Engineer: The target is a helix-turn-helix domain protein from Mucisphaera calidilacus, possibly just one domain of it: MSLAQWASGVTMSAADGRERFPVPRQIVTELDLNEFLAVAEDLTTRRHLNANLRRYLSTISILIVEYQQREGYLSKHTATGVEALKLLKQSNHLTQQDLAEILQTSRSNVGRILTQKGRITADHARRLADHFQLRADLFLE

The starting binder is a nanobody: DVQLQESGGGLVQAGGSLRLSCAASGSILGFFLVGWWRQAPGKEREFVARIILGTKKALADSVKGRFTISIDSAENTLALQMNRLKPEDTAVYYCFAVKYDLYWGQGTQVTVSS

Structure prediction before any mutation:
């Protein structure tokens, strides 16, 4: 976070005067997401949005969608950590050997994990999180 | 080229129920925020309910306890279950969804007779 973002928000004209809103920025954490979701909630429940507020909503919506498509898709569409792993393997065109290198384990153990004959450990989840830049708990029960 | 299409509106007696649906070209699951607004004759649009996908729901105070908003996972549509309907609920109900912009459906008429 830059010093300018820390010291100020974005001031925009509204029907009842000027309001401050967070400076648009990349959403990296759940706290970032929650901040911009709260603003989107507010703006989408207003009866009237002037052009500036509509453009601001569009801007933060792009940021929210990009974050949620990466994190929310995996959270909503996978029932288990193994299914999240399978989806990531497929979407990134990874082999079982590639996963073995990421997890620091054998290809045979990767096969066991993918067929649910083995478990994703906390160390595996951490390595996956680091590699894919996702939360480790996506891979754990 | 987002298209939202509402269905399920109609005429119902006071105290009755209706279920509205909203389908999106592609899928309703492609939006992070979806919901319903309504507009009664001679009035401005008013918020009814919304879902932020993956997190939380909100309903207007005037419909809390009577209306339920949900995602139908089998059909991938947004639903609004309206119970104990009152004449005051008579309005055109609009689906809305937010992705890269705010999108609106064409609306579906709900008429509650006394």
């Amino acid at each position: 976070m830059s010093l300018a973002q820390w010291a100020s928000g974005v001031t925009m004209s509204a029907a009842d005067g000027r309001e401050r809103f967070p400076v648009p920025r990349q959403i990296v954490t759940e706290l970032d997401l929650n901040e911009f979701l709260a603003v989107a909630e507010d703006l989408t429940t207003r009866r009237h949005l002037n052009a500036n507020l509509r453009r601001y909503l569009s801007t933060i919506s792009i940021l929210i969608v990009e974050y949620q498509q990466r994190e929310g898709y995996l959270s909503k569409h996978t029932a288990t950590g193994v299914e999240a792993l399978k989806l990531l393997k497929q979407s990134n065109h990874l082999t079982q050997q590639d996963l073995a290198e990421i997890l620091q384990t054998s290809r045979s153990n990767v096969g066991r994990i993918l067929t649910q004959k083995g478990r994703i450990t906390a160390d595996h989840a951490r390595r996956l999180a680091d590699h894919f830049q996702l939360r480790a708990d996506l891979f754990l029960e | 080229d987002v298209q939202l299409q509402e269905s399920g509106g109609g005429l119902v007696q006071a105290g009755g129920s209706l279920r509205l649906s909203c389908a999106a070209s592609g899928s309703i699951l492609g939006f992070f925020l979806v919901g319903w607004w309504r507009q009664a004759p001679g009035k401005e649009r008013e918020f009814v309910a919304r879902i932020i996908l993956g997190t939380k729901k909100a309903l207007a105070d005037s419909v809390k306890g009577r209306f339920t908003i949900s995602i139908d996972s089998a059909e991938n549509t947004l639903a609004l279950q309206m119970n104990r309907l009152k004449p005051e609920d008579t309005a055109v109900y609009y689906c809305f969804a937010v992705k890269y912009d705010l999108y609106w459906g064409q609306g579906t008429q709900v008429t509650v007779s006394s």

Where do they meet?

Analyst: On a largely helical surface, including target L37, E41, S61 and V65, and the loop around R47. The nanobody uses its three CDR loops and part of its framework. Numbering runs sequentially along each chain, with no antibody scheme. All structures and outcomes here come from a model's assessment of the interface, and none is experimentally confirmed.

Engineer: Each round edits the incumbent, the best design so far. What does K99→Y do in CDR3?

Analyst: Predicted affinity is essentially unchanged, so the starting design stays. Lysine rests against target V65. Tyrosine keeps that contact and reaches H77 and A79 in a shifted pose, without a net benefit.

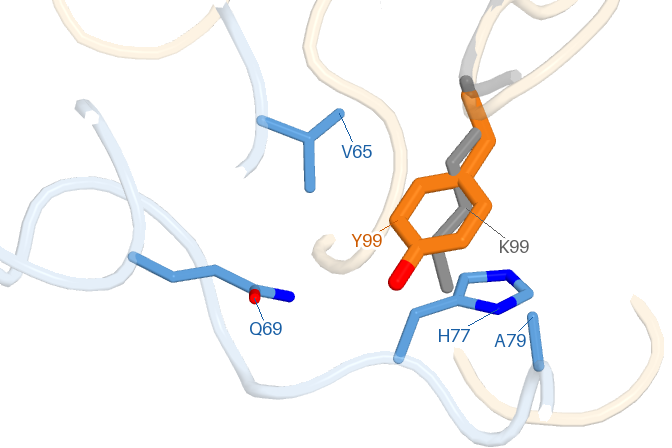
K99→Y near target V65, H77 and A79, with the old side chain gray, the new one orange and target residues blue. Only one of the repeated predictions is pictured each time, with dashes for its possible hydrogen bonds; the text goes by what most predictions agree on, which may be fewer bonds.

Engineer: And L33→R in CDR1?

Analyst: Predicted affinity falls. Leucine grazes target A40, E41 and T44, while the arginine variant cannot be placed reliably. Despite the acidic E41 nearby, a long, charged side chain may fit poorly here.

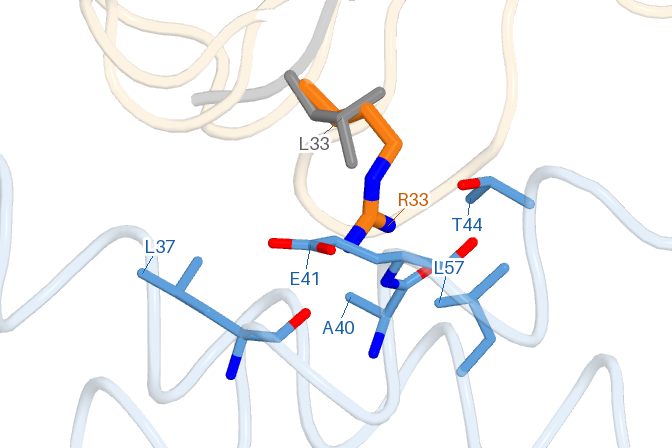
L33→R beside target A40, E41 and T44, overlaid on the earlier pose.

Engineer: What about L29→S/K99→E?

Analyst: The pair is computed to be unfavorable, and the binding mode becomes uncertain. L29 in CDR1 has no consistent target contact, whereas K99 touches V65. An acid may sit badly beside that nonpolar residue, but either edit could be responsible.

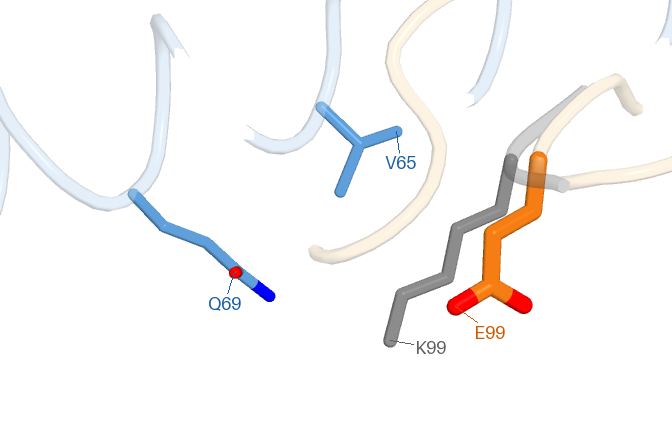
K99→E with target V65 and Q69.

Engineer: How does L102→G fare in CDR3?

Analyst: It is a predicted loss, with no dependable placement. The leucine has no stable contact with the target, so contacts don't explain it. Glycine might make the loop too flexible.

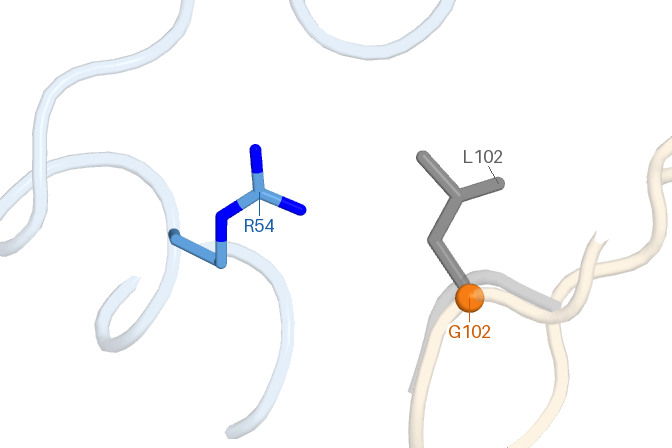
L102→G near target R54, overlaid on the earlier pose.

Engineer: Suppose we take K56→W/F96→I.

Analyst: That variant is less likely to bind, by the model, and its position is unresolved. Tryptophan cannot replace the salt bridge from K56 in CDR2 to target E41. F96 in CDR3 only brushes T44, but its edit may also contribute.

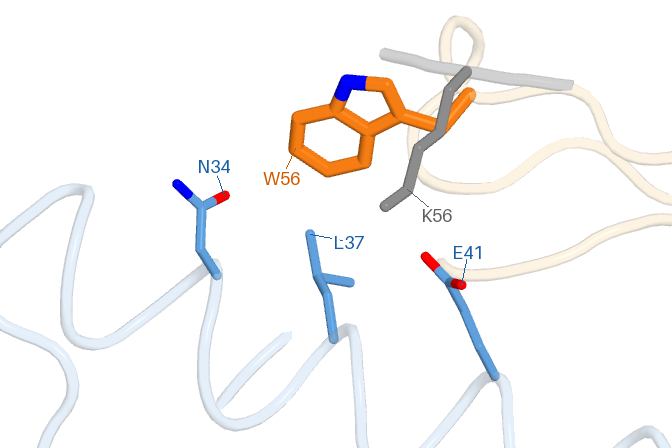
K56→W with target N34, L37 and E41, overlaid on the earlier pose.

Engineer: What happens with F32→G/L33→Y in CDR1?

Analyst: The modelled interface deteriorates, leaving no trustworthy arrangement. F32 nestles among target L37, A40, S61, I64 and V65, and glycine has no side chain to fill that mostly nonpolar patch. That is a plausible cause, though the bulkier residue at 33 is not tested separately.

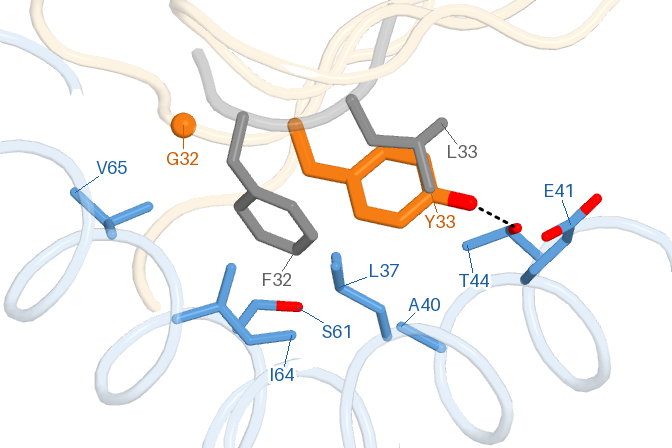
F32→G/L33→Y among target L37, A40, T44, S61, I64 and V65.

Engineer: And L53→G in CDR2?

Analyst: Predicted affinity drops, and the model cannot settle on a complex. Leucine only skims target Q68, which explains little. It may help shape its loop.

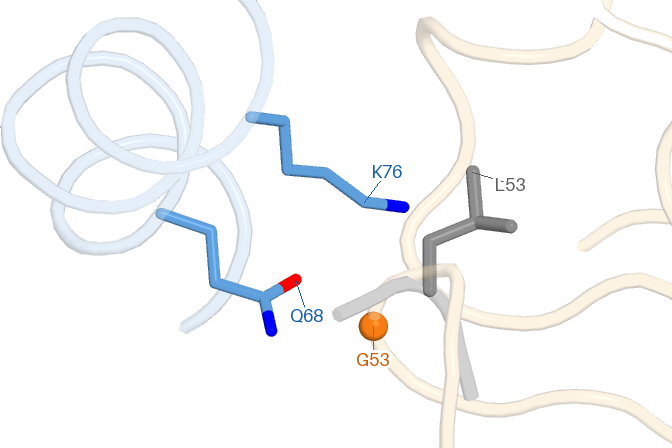
L53→G near target Q68 and K76, overlaid on the earlier pose.

Engineer: What of F96→L/L102→Y, both in CDR3?

Analyst: Together they give a predicted loss and an uncertain placement. F96 lightly touches target T44 and L102 has no persistent partner, so the cause is unclear. The starting design is still the incumbent.

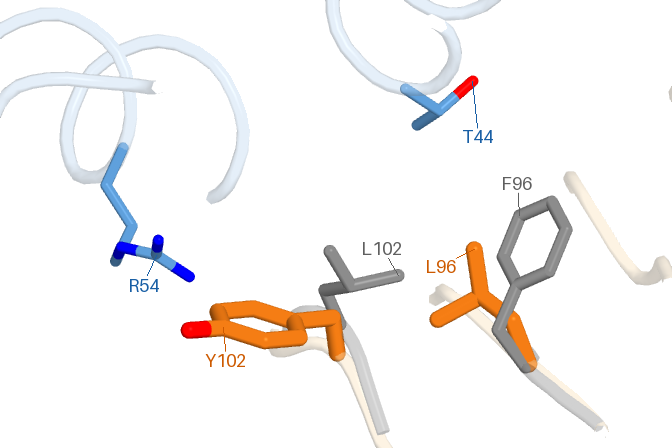
F96→L/L102→Y with target T44 and R54, overlaid on the earlier pose.

Engineer: What does K99→H do?

Analyst: Predicted affinity rises, and this becomes the incumbent. Histidine lies against target V65 just as lysine does, and the additions are elsewhere. Binder D101 forms a salt bridge with target R54, and the L102 backbone hydrogen-bonds to that same arginine. Framework R45 bonds to the backbone of target R47. The compact ring may let CDR3 seat better.

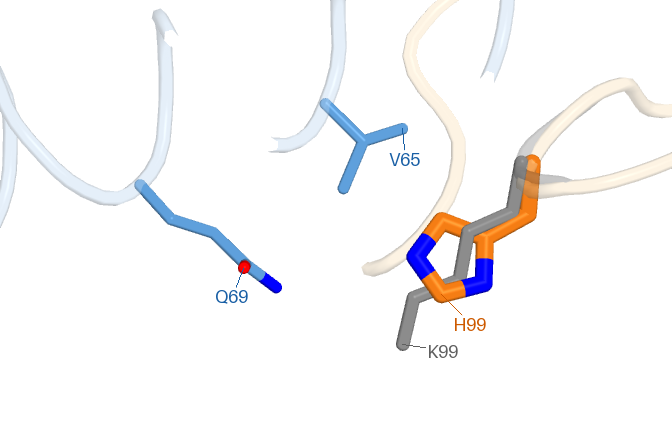
K99→H with target V65 and Q69.

Engineer: With H99 in place, how about F32→Y?

Analyst: The modelled interface improves, so the edit is kept. Tyrosine retains phenylalanine's contacts, reaches target L74 and adds a hydrogen bond to S61. An aromatic ring with a hydroxyl seems well matched to a nonpolar patch containing a serine. Binder Y100 also gains target A79 and A84, while binder L102 loses L57.

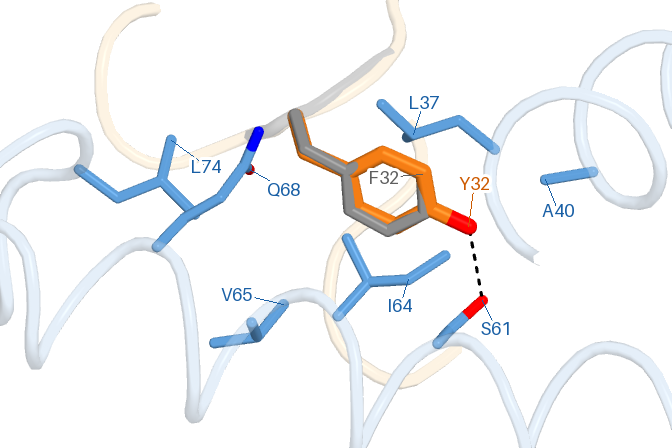
F32→Y among target L37, A40, S61, I64, V65 and L74, with the old binder overlaid on the new pose.

Engineer: Next is T55→D/K56→R in CDR2.

Analyst: This is a predicted gain, and both edits carry forward. Position 55 has no regular target contact before or after. Arginine gives up lysine's salt bridge to target E41 and only grazes N34 and L37. Binder L102 regains target L57, while Y32 loses L74. These contacts don't account for the gain, and neither edit can be credited alone.

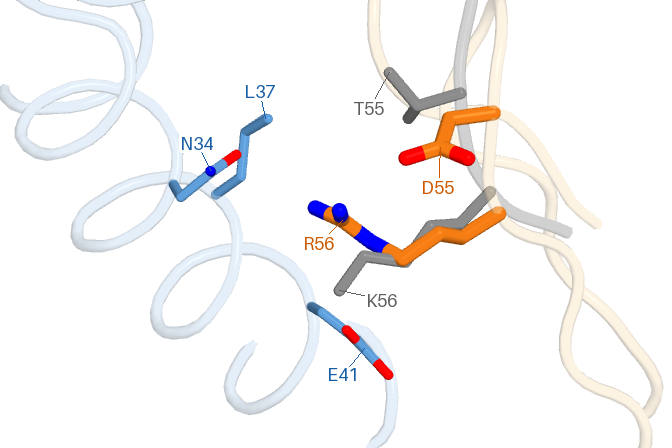
T55→D/K56→R with target N34, L37 and E41.

Engineer: And G54→K/A58→K in the same loop?

Analyst: The result is more likely to bind, by the model, and takes over as incumbent. Neither original residue engages the target consistently. K54 now hydrogen-bonds to the backbone of target Y73, and K58 just reaches E41. Long, positive side chains plausibly suit a backbone carbonyl and an acid, though their shares are unknown.

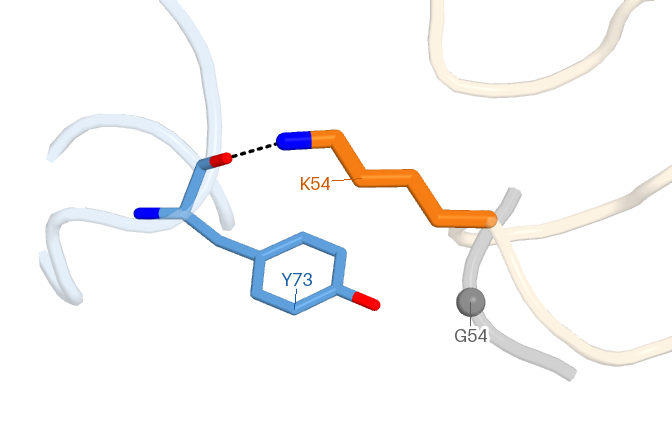
G54→K with target Y73.

Engineer: What does Y100→L do in CDR3?

Analyst: Predicted affinity falls. Tyrosine spans target I62, V65, A79, E83, A84, L87 and L138. Leucine keeps much of that and makes a backbone hydrogen bond to S58, but loses A79 and L138. Binder F31 and H99 also slip from target T78 to H77. The larger ring probably fills this broad surface better.

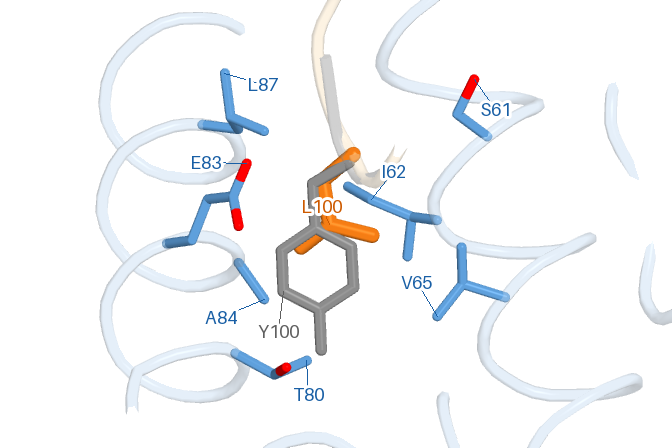
Y100→L among target I62, V65, E83, A84 and L87.

Engineer: How about G26→Q/H99→L?

Analyst: It is computed to be unfavorable. Position 26 in CDR1 has no lasting target contact either way. H99 by now touches target V65, T78 and A79. Leucine keeps V65 and gains a backbone hydrogen bond to S61, but lets go of the other two. Losing hold of that loop may matter, although the glutamine's effect is not isolated.

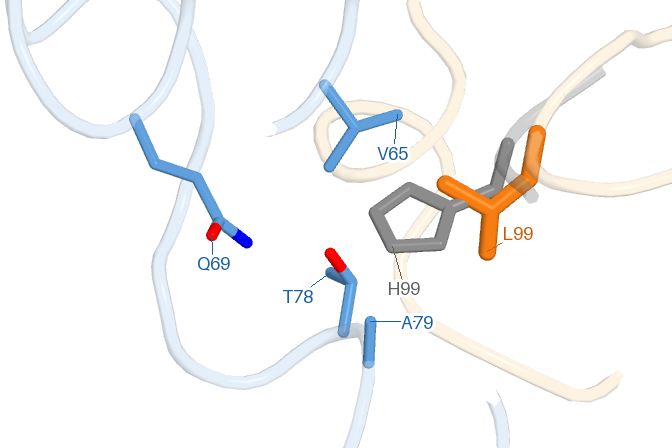
H99→L with target V65, T78 and A79.

Engineer: And G26→Q/Y32→M?

Analyst: Predicted affinity falls sharply. Q26 again finds no stable partner. Methionine keeps target A40, S61, I64 and V65, but loses tyrosine's contact with L37 and its hydrogen bond to S61, and the pose moves. A flexible chain may be a poor substitute for the ring, though Q26 could share the blame.

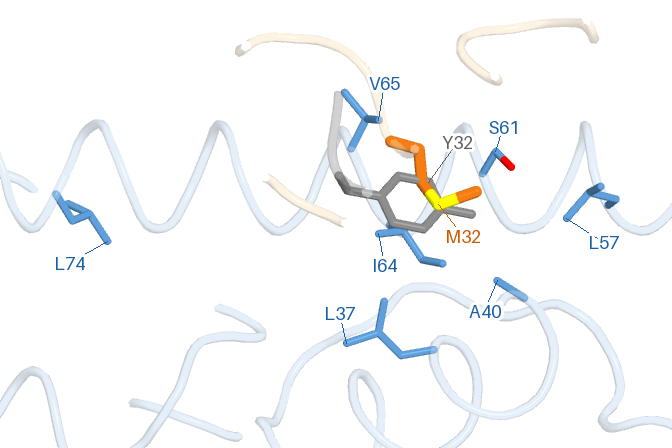
Y32→M among target L37, A40, S61, I64 and V65.

Engineer: What about Y32→H/F96→I?

Analyst: That is a large predicted loss. Histidine keeps the hydrogen bond to target S61 but no longer reaches L37 or A40. Position 96 brushes T44 with either side chain, and binder R45 loses its bond to target R47. I infer that the S61 bond is not enough without nonpolar coverage, although I96 may contribute.

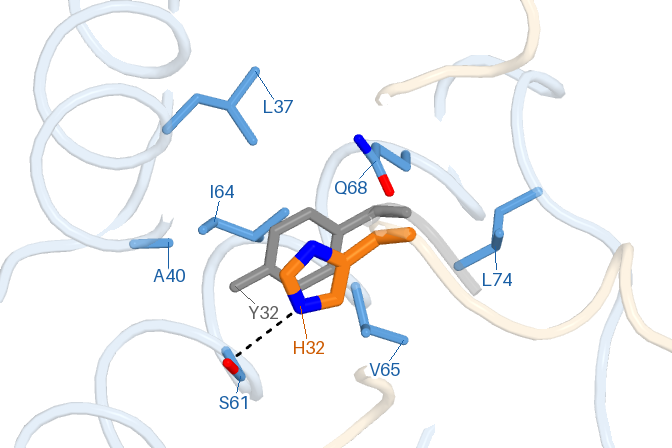
Y32→H among target L37, A40, S61, I64 and V65.

Engineer: What does R50→L do in CDR2?

Analyst: The edit is computed to be favorable and joins the incumbent. Arginine forms a salt bridge with target E41, whereas leucine only lightly touches E41, T44 and T45. Yet E41 stays paired, now with binder R56 and K58. Y32 regains target L74, while binder I52 and L53 lose some contacts. Removing R50 may relieve crowding among positive charges around one acid.

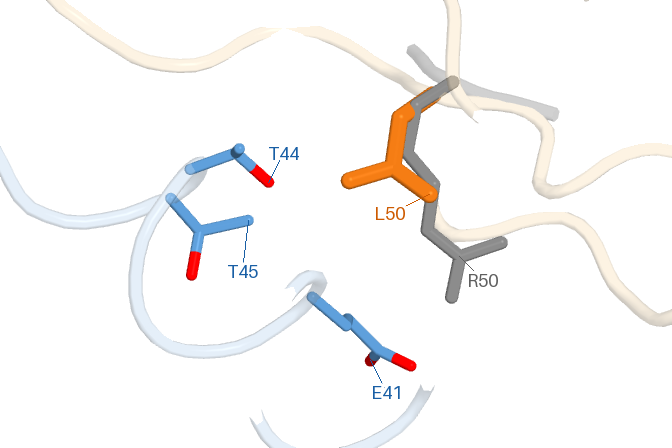
R50→L with target E41, T44 and T45.

Engineer: And L33→I?

Analyst: The modelled interface holds about level, so the incumbent stays. Leucine now rests on target A40 and T44, and isoleucine keeps only A40. Binder F96 also loses T44, while I52 regains E41. A similar-sized nonpolar residue appears to be tolerated.

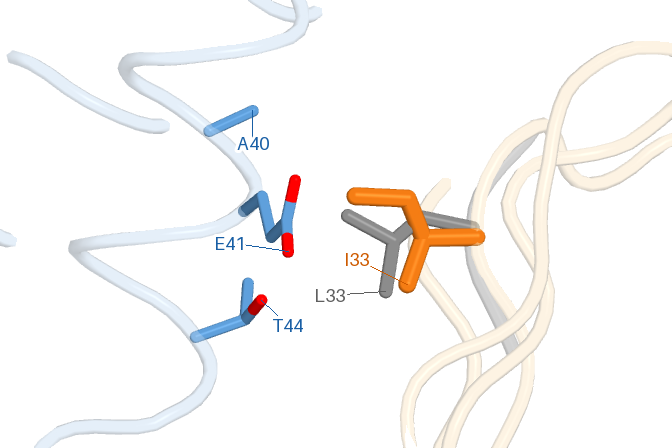
L33→I with target A40, E41 and T44.

Engineer: Which design comes out best overall?

Analyst: The one carrying F32→Y/R50→L/G54→K/T55→D/K56→R/A58→K/K99→H. Its predicted affinity is far above the start's, and the model is confident of its interface: DVQLQESGGGLVQAGGSLRLSCAASGSILGFYLVGWWRQAPGKEREFVALIILKDRKKLADSVKGRFTISIDSAENTLALQMNRLKPEDTAVYYCFAVHYDLYWGQGTQVTVSS

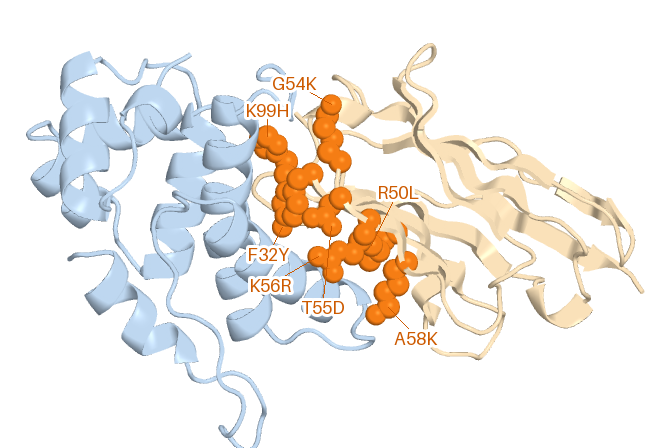
The final complex, with the target pale blue, the binder pale orange and side chains that differ from the start as orange spheres.

Engineer: So what does this target want from a binder?

Analyst: The predictions favor two large aromatic anchors. Binder Y32 covers the patch of target L37, A40, I64 and V65 while hydrogen-bonding to S61, and Y100 spreads from I62 across to L87 and L138. Histidine is preferred at binder 99, beside target V65, T78 and A79, and a medium-sized nonpolar residue suits 33.

Around these, the model favors complementary polar groups: binder R56 and K58 against target E41, with leucine at 50, and binder D101 and the L102 backbone against target R54. Binder K54 reaches target Y73, and framework W37, E44, R45 and F47 hold the target's T44 to R47 stretch.

The predictions argue against shrinking either anchor, putting arginine at 33, or using glycine at 53 or 102, even where the side chain it replaces hardly meets the target. Evidence from paired edits is less certain, including that on shrinking 32 and on the lysines at 54 and 58. Added contacts alone do not ensure a predicted gain, and a salt bridge can be worth giving up when other residues can take it over.